Side-chain edits in a nanobody against a Bacteroidota nucleotidyl transferase domain

The site on this polymerase nucleotidyl transferase domain-containing protein from Bacteroidota is largely helical and mixes aromatic and aliphatic side chains with acidic and basic ones. A binder has to cover the nonpolar surface without leaving the neighbouring charges buried and unpaired. All structures and effects on binding described here are computed, not measured.

Target: MKLNKPQIIDKIIKFFQKDGRIAKAWIFGSFARGDYNNYSDIDLMVKYNNPEKVSLFDFAEIAYLLEQKIKIKVDLVEEGYIKPFAWETAKNDIKLIYG

Starting nanobody: QVQLVESGGGSVQAGGSLRLSCAASGNTSNIFLRGWFRQAPGKEREGVAALIVKFGATYYADSVKGRFTVSLDNAKNTVYLQMNSLKPEDTALYYCAAGEIVDEDDDGDPELEDYWGQGTQVTVSA

Co-folded model of the target and the binder:
């Protein structure tokens, strides 16, 4: 159950700091707007430090381990891979949280 | 210890299909991630498909989306890669892989270990 946006964001920041693969991260969607509920996923966009060395397993590991840390499902997407129609919505609520 | 054994590779003409299998043995209770990589001659190894065991979430390389499907049979502890509409560009040595949480560090953060199969050859002729 998500109770506190600032605490959840702090956990995400600390996870990325320790993990080391992420250069920048943004939240968007309902979590960014503050209109999320107990069933909402957290939408995250990330930029990797070394994108050419990031495998599919790295992506899946980050998503899974972050979910285990914060106990909330995470929808993780790489910067530049948000489809244009989704970006038109996301650009209005996206917020840099790391990096 | 976890051991992974691939099977199902072979030769097929373009447009054909193959199904790869990856049986896992040993203590798999902490395996959280299963998937497939491939390496063509002269190229870097690339991820093809991945599956999160707990939730069934799947991920695919853009080059195989819509053609390949990864799935898990928990009863047989076996991951499959169904490869349809094969192209010559899919020719590669295919490896199954698994990610395991083996321990936690002093801060309670997971320590990871990856396991790899020996690979099975897929050859797609024009």

Residues are numbered sequentially along each chain, not by an antibody scheme. Every edit is in the binder, and each step starts from the best design so far.

The first step makes F32→T and R34→E in CDR1, where F32 lies against target E61 and Y64 and R34 grazes target F57. Predicted affinity decreases sharply. No reliable pose emerges; losing an aromatic ring and adding an acid near an acidic patch may both contribute.

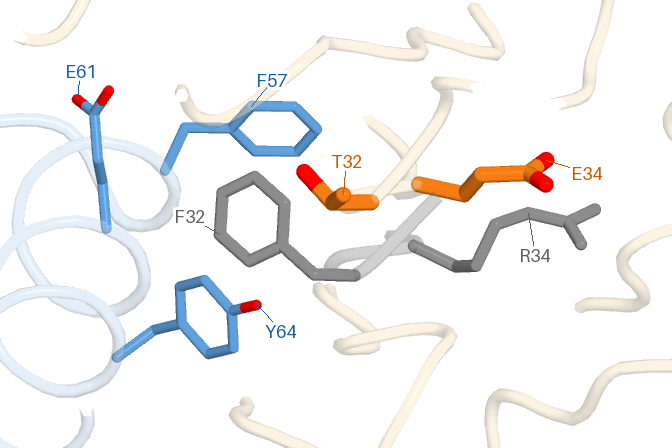
F32→T and R34→E near target F57, E61 and Y64, with old side chains gray, new ones orange and target residues blue. Dashes in these pictures mark polar contacts in a single prediction; the discussion ignores those that don't recur across predictions.

Next, F32→W is paired with D105→N, which replaces a CDR3 salt-bridge partner of target K18. The variant is predicted to bind worse. Its placement is uncertain, but asparagine cannot form the ion pair, and tryptophan may be too bulky.

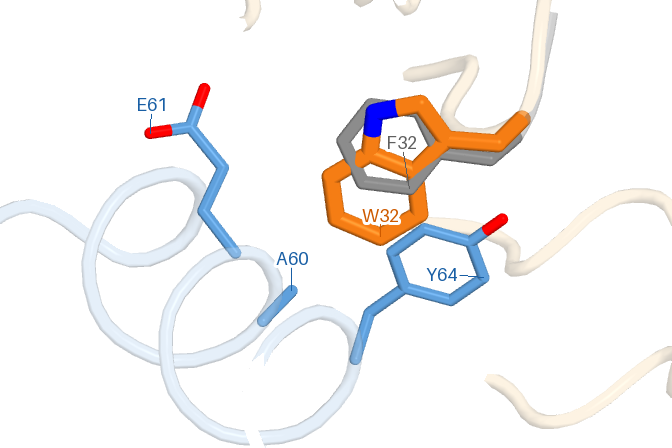
F32→W beside target A60, E61 and Y64.

R34→Y and G35→Y alter adjacent CDR1 residues that only brush target F57. Predicted affinity falls steeply, and the model finds no convincing complex. A ring in place of glycine could crowd the target or strain the nanobody itself.

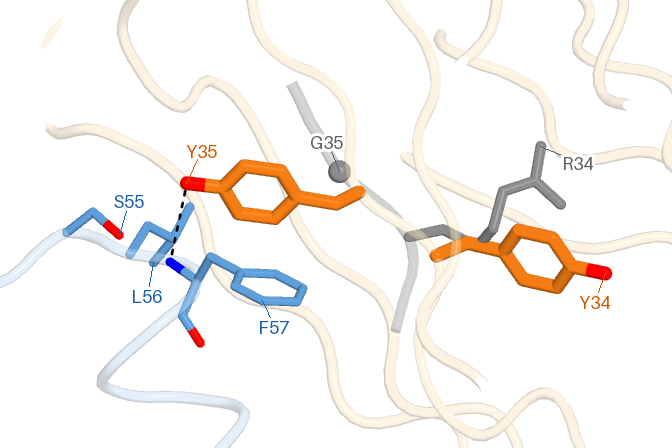
R34→Y and G35→Y near target S55, L56 and F57.

L33→M changes a CDR1 contact with target F57 and A60, while I52→W changes a CDR2 contact with target Y64. This pair is predicted to bind much worse. The pose is unresolved, though the large indole is a plausible source of strain.

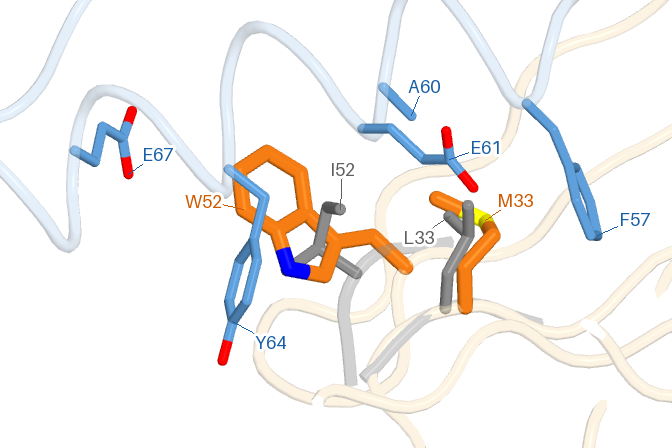
L33→M and I52→W with target F57, A60, E61, Y64 and E67.

G35→V and D105→Y revisit the glycine near target F57 and the aspartate paired with target K18. A large decrease in predicted affinity follows, with no dependable pose. Position 35 may lack room for a side chain, and tyrosine gives up the charge at 105.

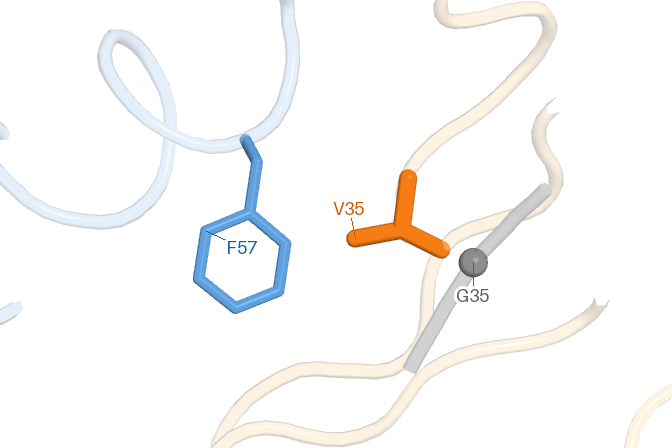
G35→V next to target F57.

In CDR2, I52→A and Y59→I replace residues resting on target Y64 and on target L56, F59 and A60, respectively. Predicted affinity decreases. The binder is not placed with confidence, but both side chains shrink and probably cover less nonpolar surface.

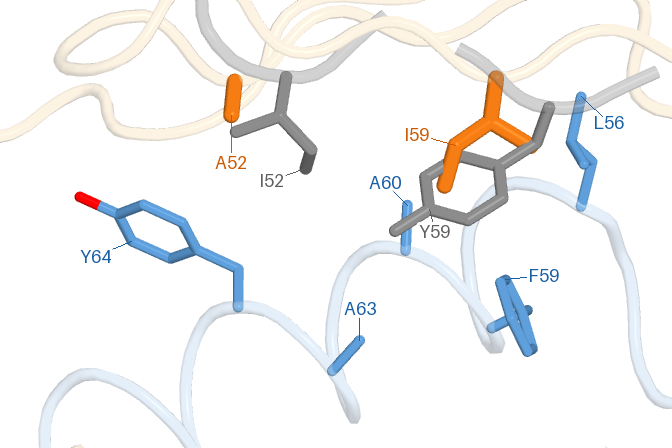
I52→A and Y59→I facing target L56, F59, A60, A63 and Y64.

L33→M, over target F57 and A60, now comes with D114→K, which removes a CDR3 acid close to target E61. The result is predicted to bind worse. M33 keeps the leucine's contacts, K114 meets target F57, and binder I101 replaces binder F55 against target Y64. Relieving the repulsion might have been expected to help, and these contacts do not explain the decline.

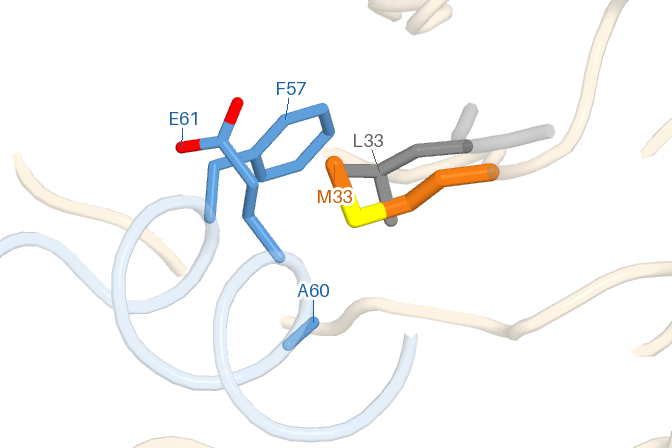
L33→M against target F57, A60 and E61.

In CDR3, A98→I enlarges a residue that skims target F57, and L112→V shortens one lying on target E61 and L65. Predicted affinity increases, and both edits are carried forward. I98 still hardly reaches F57, and V112 packs only against L65, so the contacts offer no clear reason for the gain.

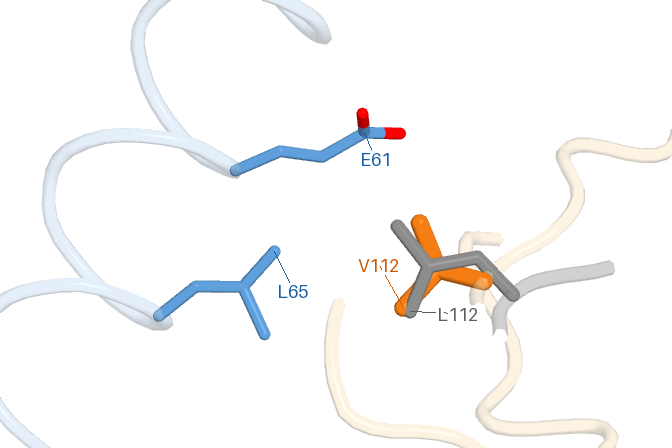
L112→V near target E61 and L65.

F32→L alters the ring over target E61 and Y64, and K54→R alters a CDR2 residue at the fringe of target Y64 and Q68. This design is predicted to bind worse. L32 retains Y64 but loses E61, R54 remains peripheral, and binder V112 shifts from target L65 to E61. Leucine may cover this surface less fully than phenylalanine.

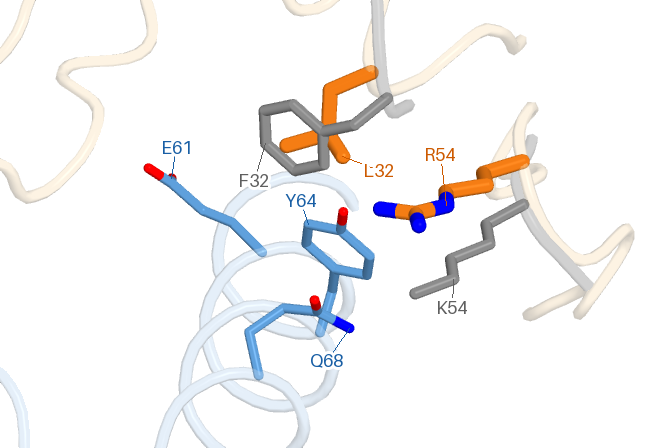
F32→L and K54→R with target E61, Y64 and Q68.

L33→M, at the contact with target F57 and A60, is next combined with G99→R in CDR3, where glycine scarcely touches F57. The variant is predicted to bind better and becomes the best design so far. M33 extends to target E61. R99 forms salt bridges with target D58 and E61, hydrogen-bonds to the F57 backbone and lies against F57 and D58. Pairing these acids plausibly outweighs the like charge of nearby target R21, although neither edit is tested alone.

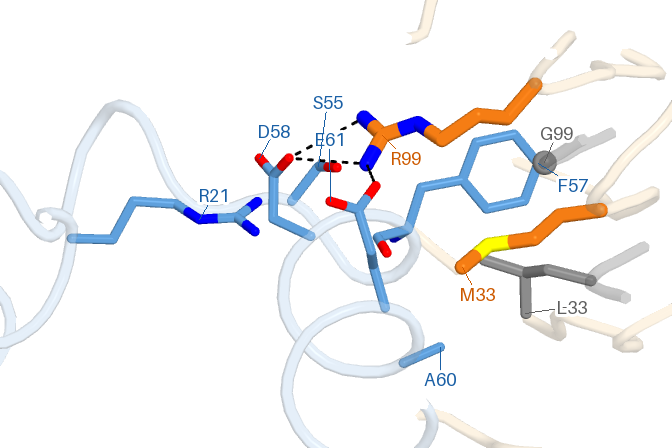
G99→R and L33→M among target R21, S55, F57, D58, A60 and E61.

R99→K changes that arginine, and P110→Y replaces a CDR3 proline lying on target L65. Predicted affinity decreases. Y110 keeps L65 and adds target Q68, while K99 keeps the E61 salt bridge but loses D58 and the backbone hydrogen bond. Positive charge alone may not substitute for arginine's broad, multidentate guanidinium group.

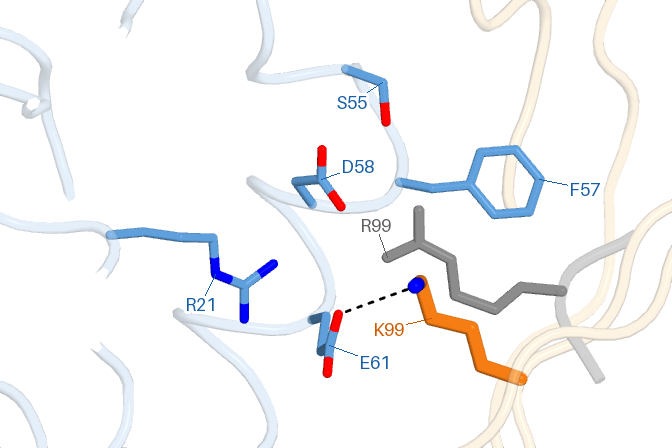
R99→K with target R21, S55, F57, D58 and E61.

A50→F and I52→V act on CDR2, where A50 meets target L56 and F57 and I52 meets target Y64. The pair is predicted to bind far worse. No trustworthy pose results, possibly because a phenyl ring cannot fit where a methyl group already touches the target.

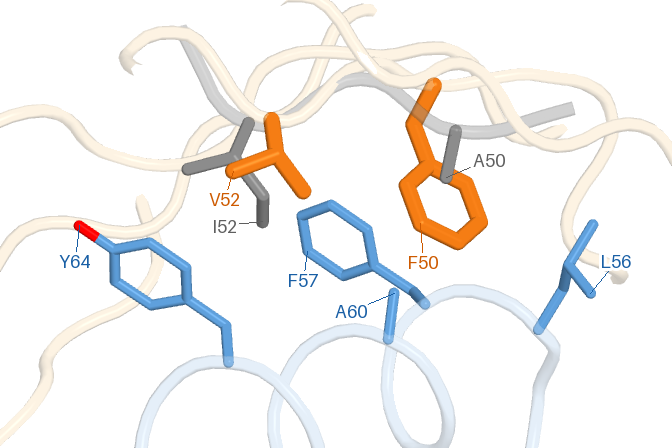
A50→F and I52→V near target L56, F57, A60 and Y64.

R99→M replaces the partner of target D58 and E61, and D109→T replaces a CDR3 acid paired with target K18. Predicted affinity drops markedly. M99 lies against target F57 and E61 without ion pairs. T109 touches target F15 and K18 and hydrogen-bonds to target K69, which also gains a salt bridge from binder D107. These additions apparently fail to offset the lost charge pairing.

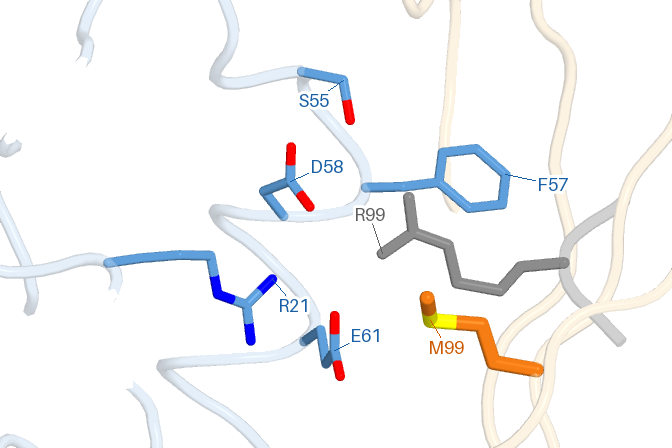
R99→M with target R21, S55, F57, D58 and E61.

R99→Y edits the same arginine, together with E104→T at a CDR3 position that has no persistent target contact. There is a large decrease in predicted affinity. Y99 rests on target F57 and E61 but makes neither the salt bridges nor the backbone hydrogen bond, and some CDR2 packing is lost. Since T104 also stays clear of the target, removal of the arginine is the likelier cause.

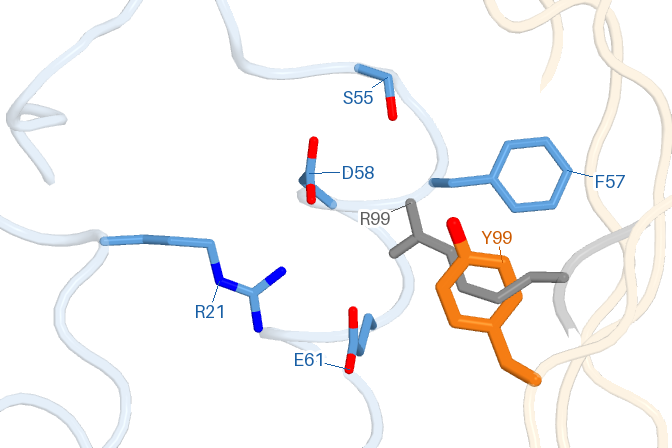
R99→Y with target R21, S55, F57, D58 and E61.

M33→A truncates the side chain spanning target F57, A60 and E61, and I52→N makes the contact with target Y64 polar. The design is predicted to bind much worse. A33 keeps only F57, N52 hydrogen-bonds to target E67, and binder K54 hydrogen-bonds to target Q68. Such polar contacts, which compete with water, probably repay little of the lost nonpolar packing.

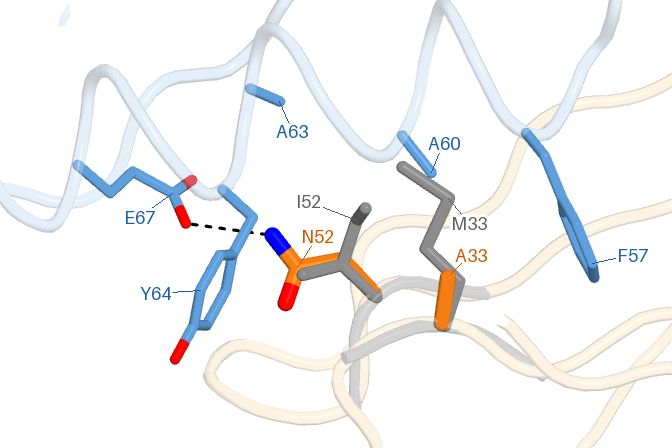
M33→A and I52→N near target F57, A60, A63, Y64 and E67, with the old binder laid onto the new pose.

Y59→V shortens the residue now covering target F59, A60 and A63, while R99→Y again replaces the partner of target D58 and E61. Predicted affinity decreases greatly. No credible pose is found, which is consistent with weakening a nonpolar and a charged anchor together.

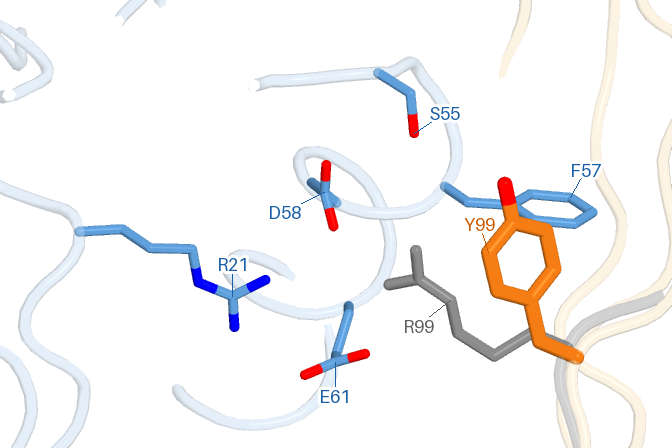
R99→Y near target R21, S55, F57, D58 and E61, with the variant laid onto the earlier design's pose.

R34→V changes a marginal contact with target F57, and I52→W enlarges the residue on target Y64. This variant is predicted to bind far worse. V34 stays marginal, while W52 spreads over target E61, Y64 and L65. Binder F32 loses E61 and Y64, and R99 loses its backbone hydrogen bond, suggesting that the indole displaces useful contacts.

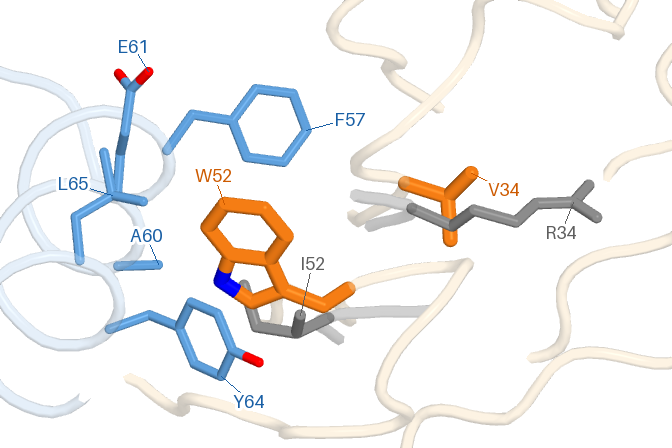
I52→W and R34→V with target F57, A60, E61, Y64 and L65.

F55→S removes a CDR2 ring lying on target Y64, and V112→Y enlarges a residue that now only grazes target E61. Predicted affinity increases, and both edits are kept. Binder S55 still touches Y64, and Y112 covers target E61 and L65 as binder P110 leaves L65. The tyrosine may fill this edge more completely, but its share of the gain cannot be separated from the serine's.

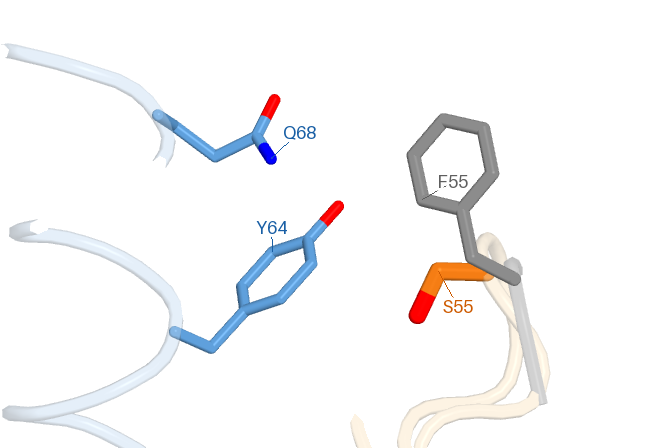
F55→S beside target Y64 and Q68.

The best design overall carries L33→M, F55→S, A98→I, G99→R and L112→Y, the last by way of valine. It is predicted to bind far better than the start, with a confidently modelled interface.

Final nanobody: QVQLVESGGGSVQAGGSLRLSCAASGNTSNIFMRGWFRQAPGKEREGVAALIVKSGATYYADSVKGRFTVSLDNAKNTVYLQMNSLKPEDTALYYCAIREIVDEDDDGDPEYEDYWGQGTQVTVSA

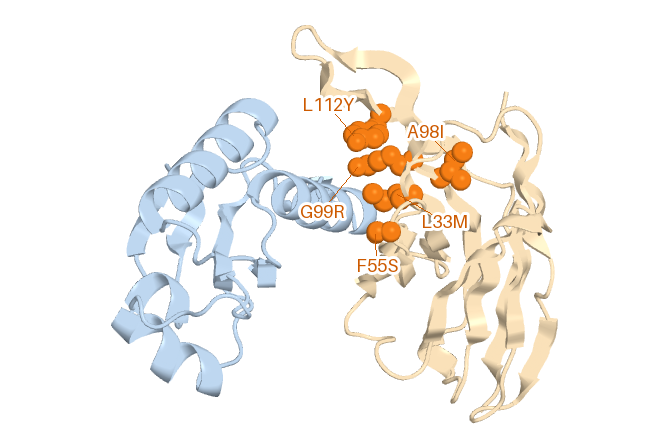
The final complex, with the target pale blue, the binder pale orange and side chains that differ from the start as orange spheres.

The predictions favor close nonpolar packing supported by matched charges, although paired edits leave each position's contribution uncertain. Target F57 is enclosed by binder M33, framework F37, and the small A50 and A97. The adjoining helical surface, from target F59 to L65, suits phenylalanine at binder position 32, a medium aliphatic residue at 52, and tyrosines at 59 and 112; position 55 needs no ring. Target D58 and E61 are best served by arginine at binder position 99, and target K18 by the aspartates at 105, 107 and 109. The models argue against adding bulk at 35, 50 or 52, trimming 32, 33, 52 or 59, replacing R34 or R99, and neutralizing the acids that face K18.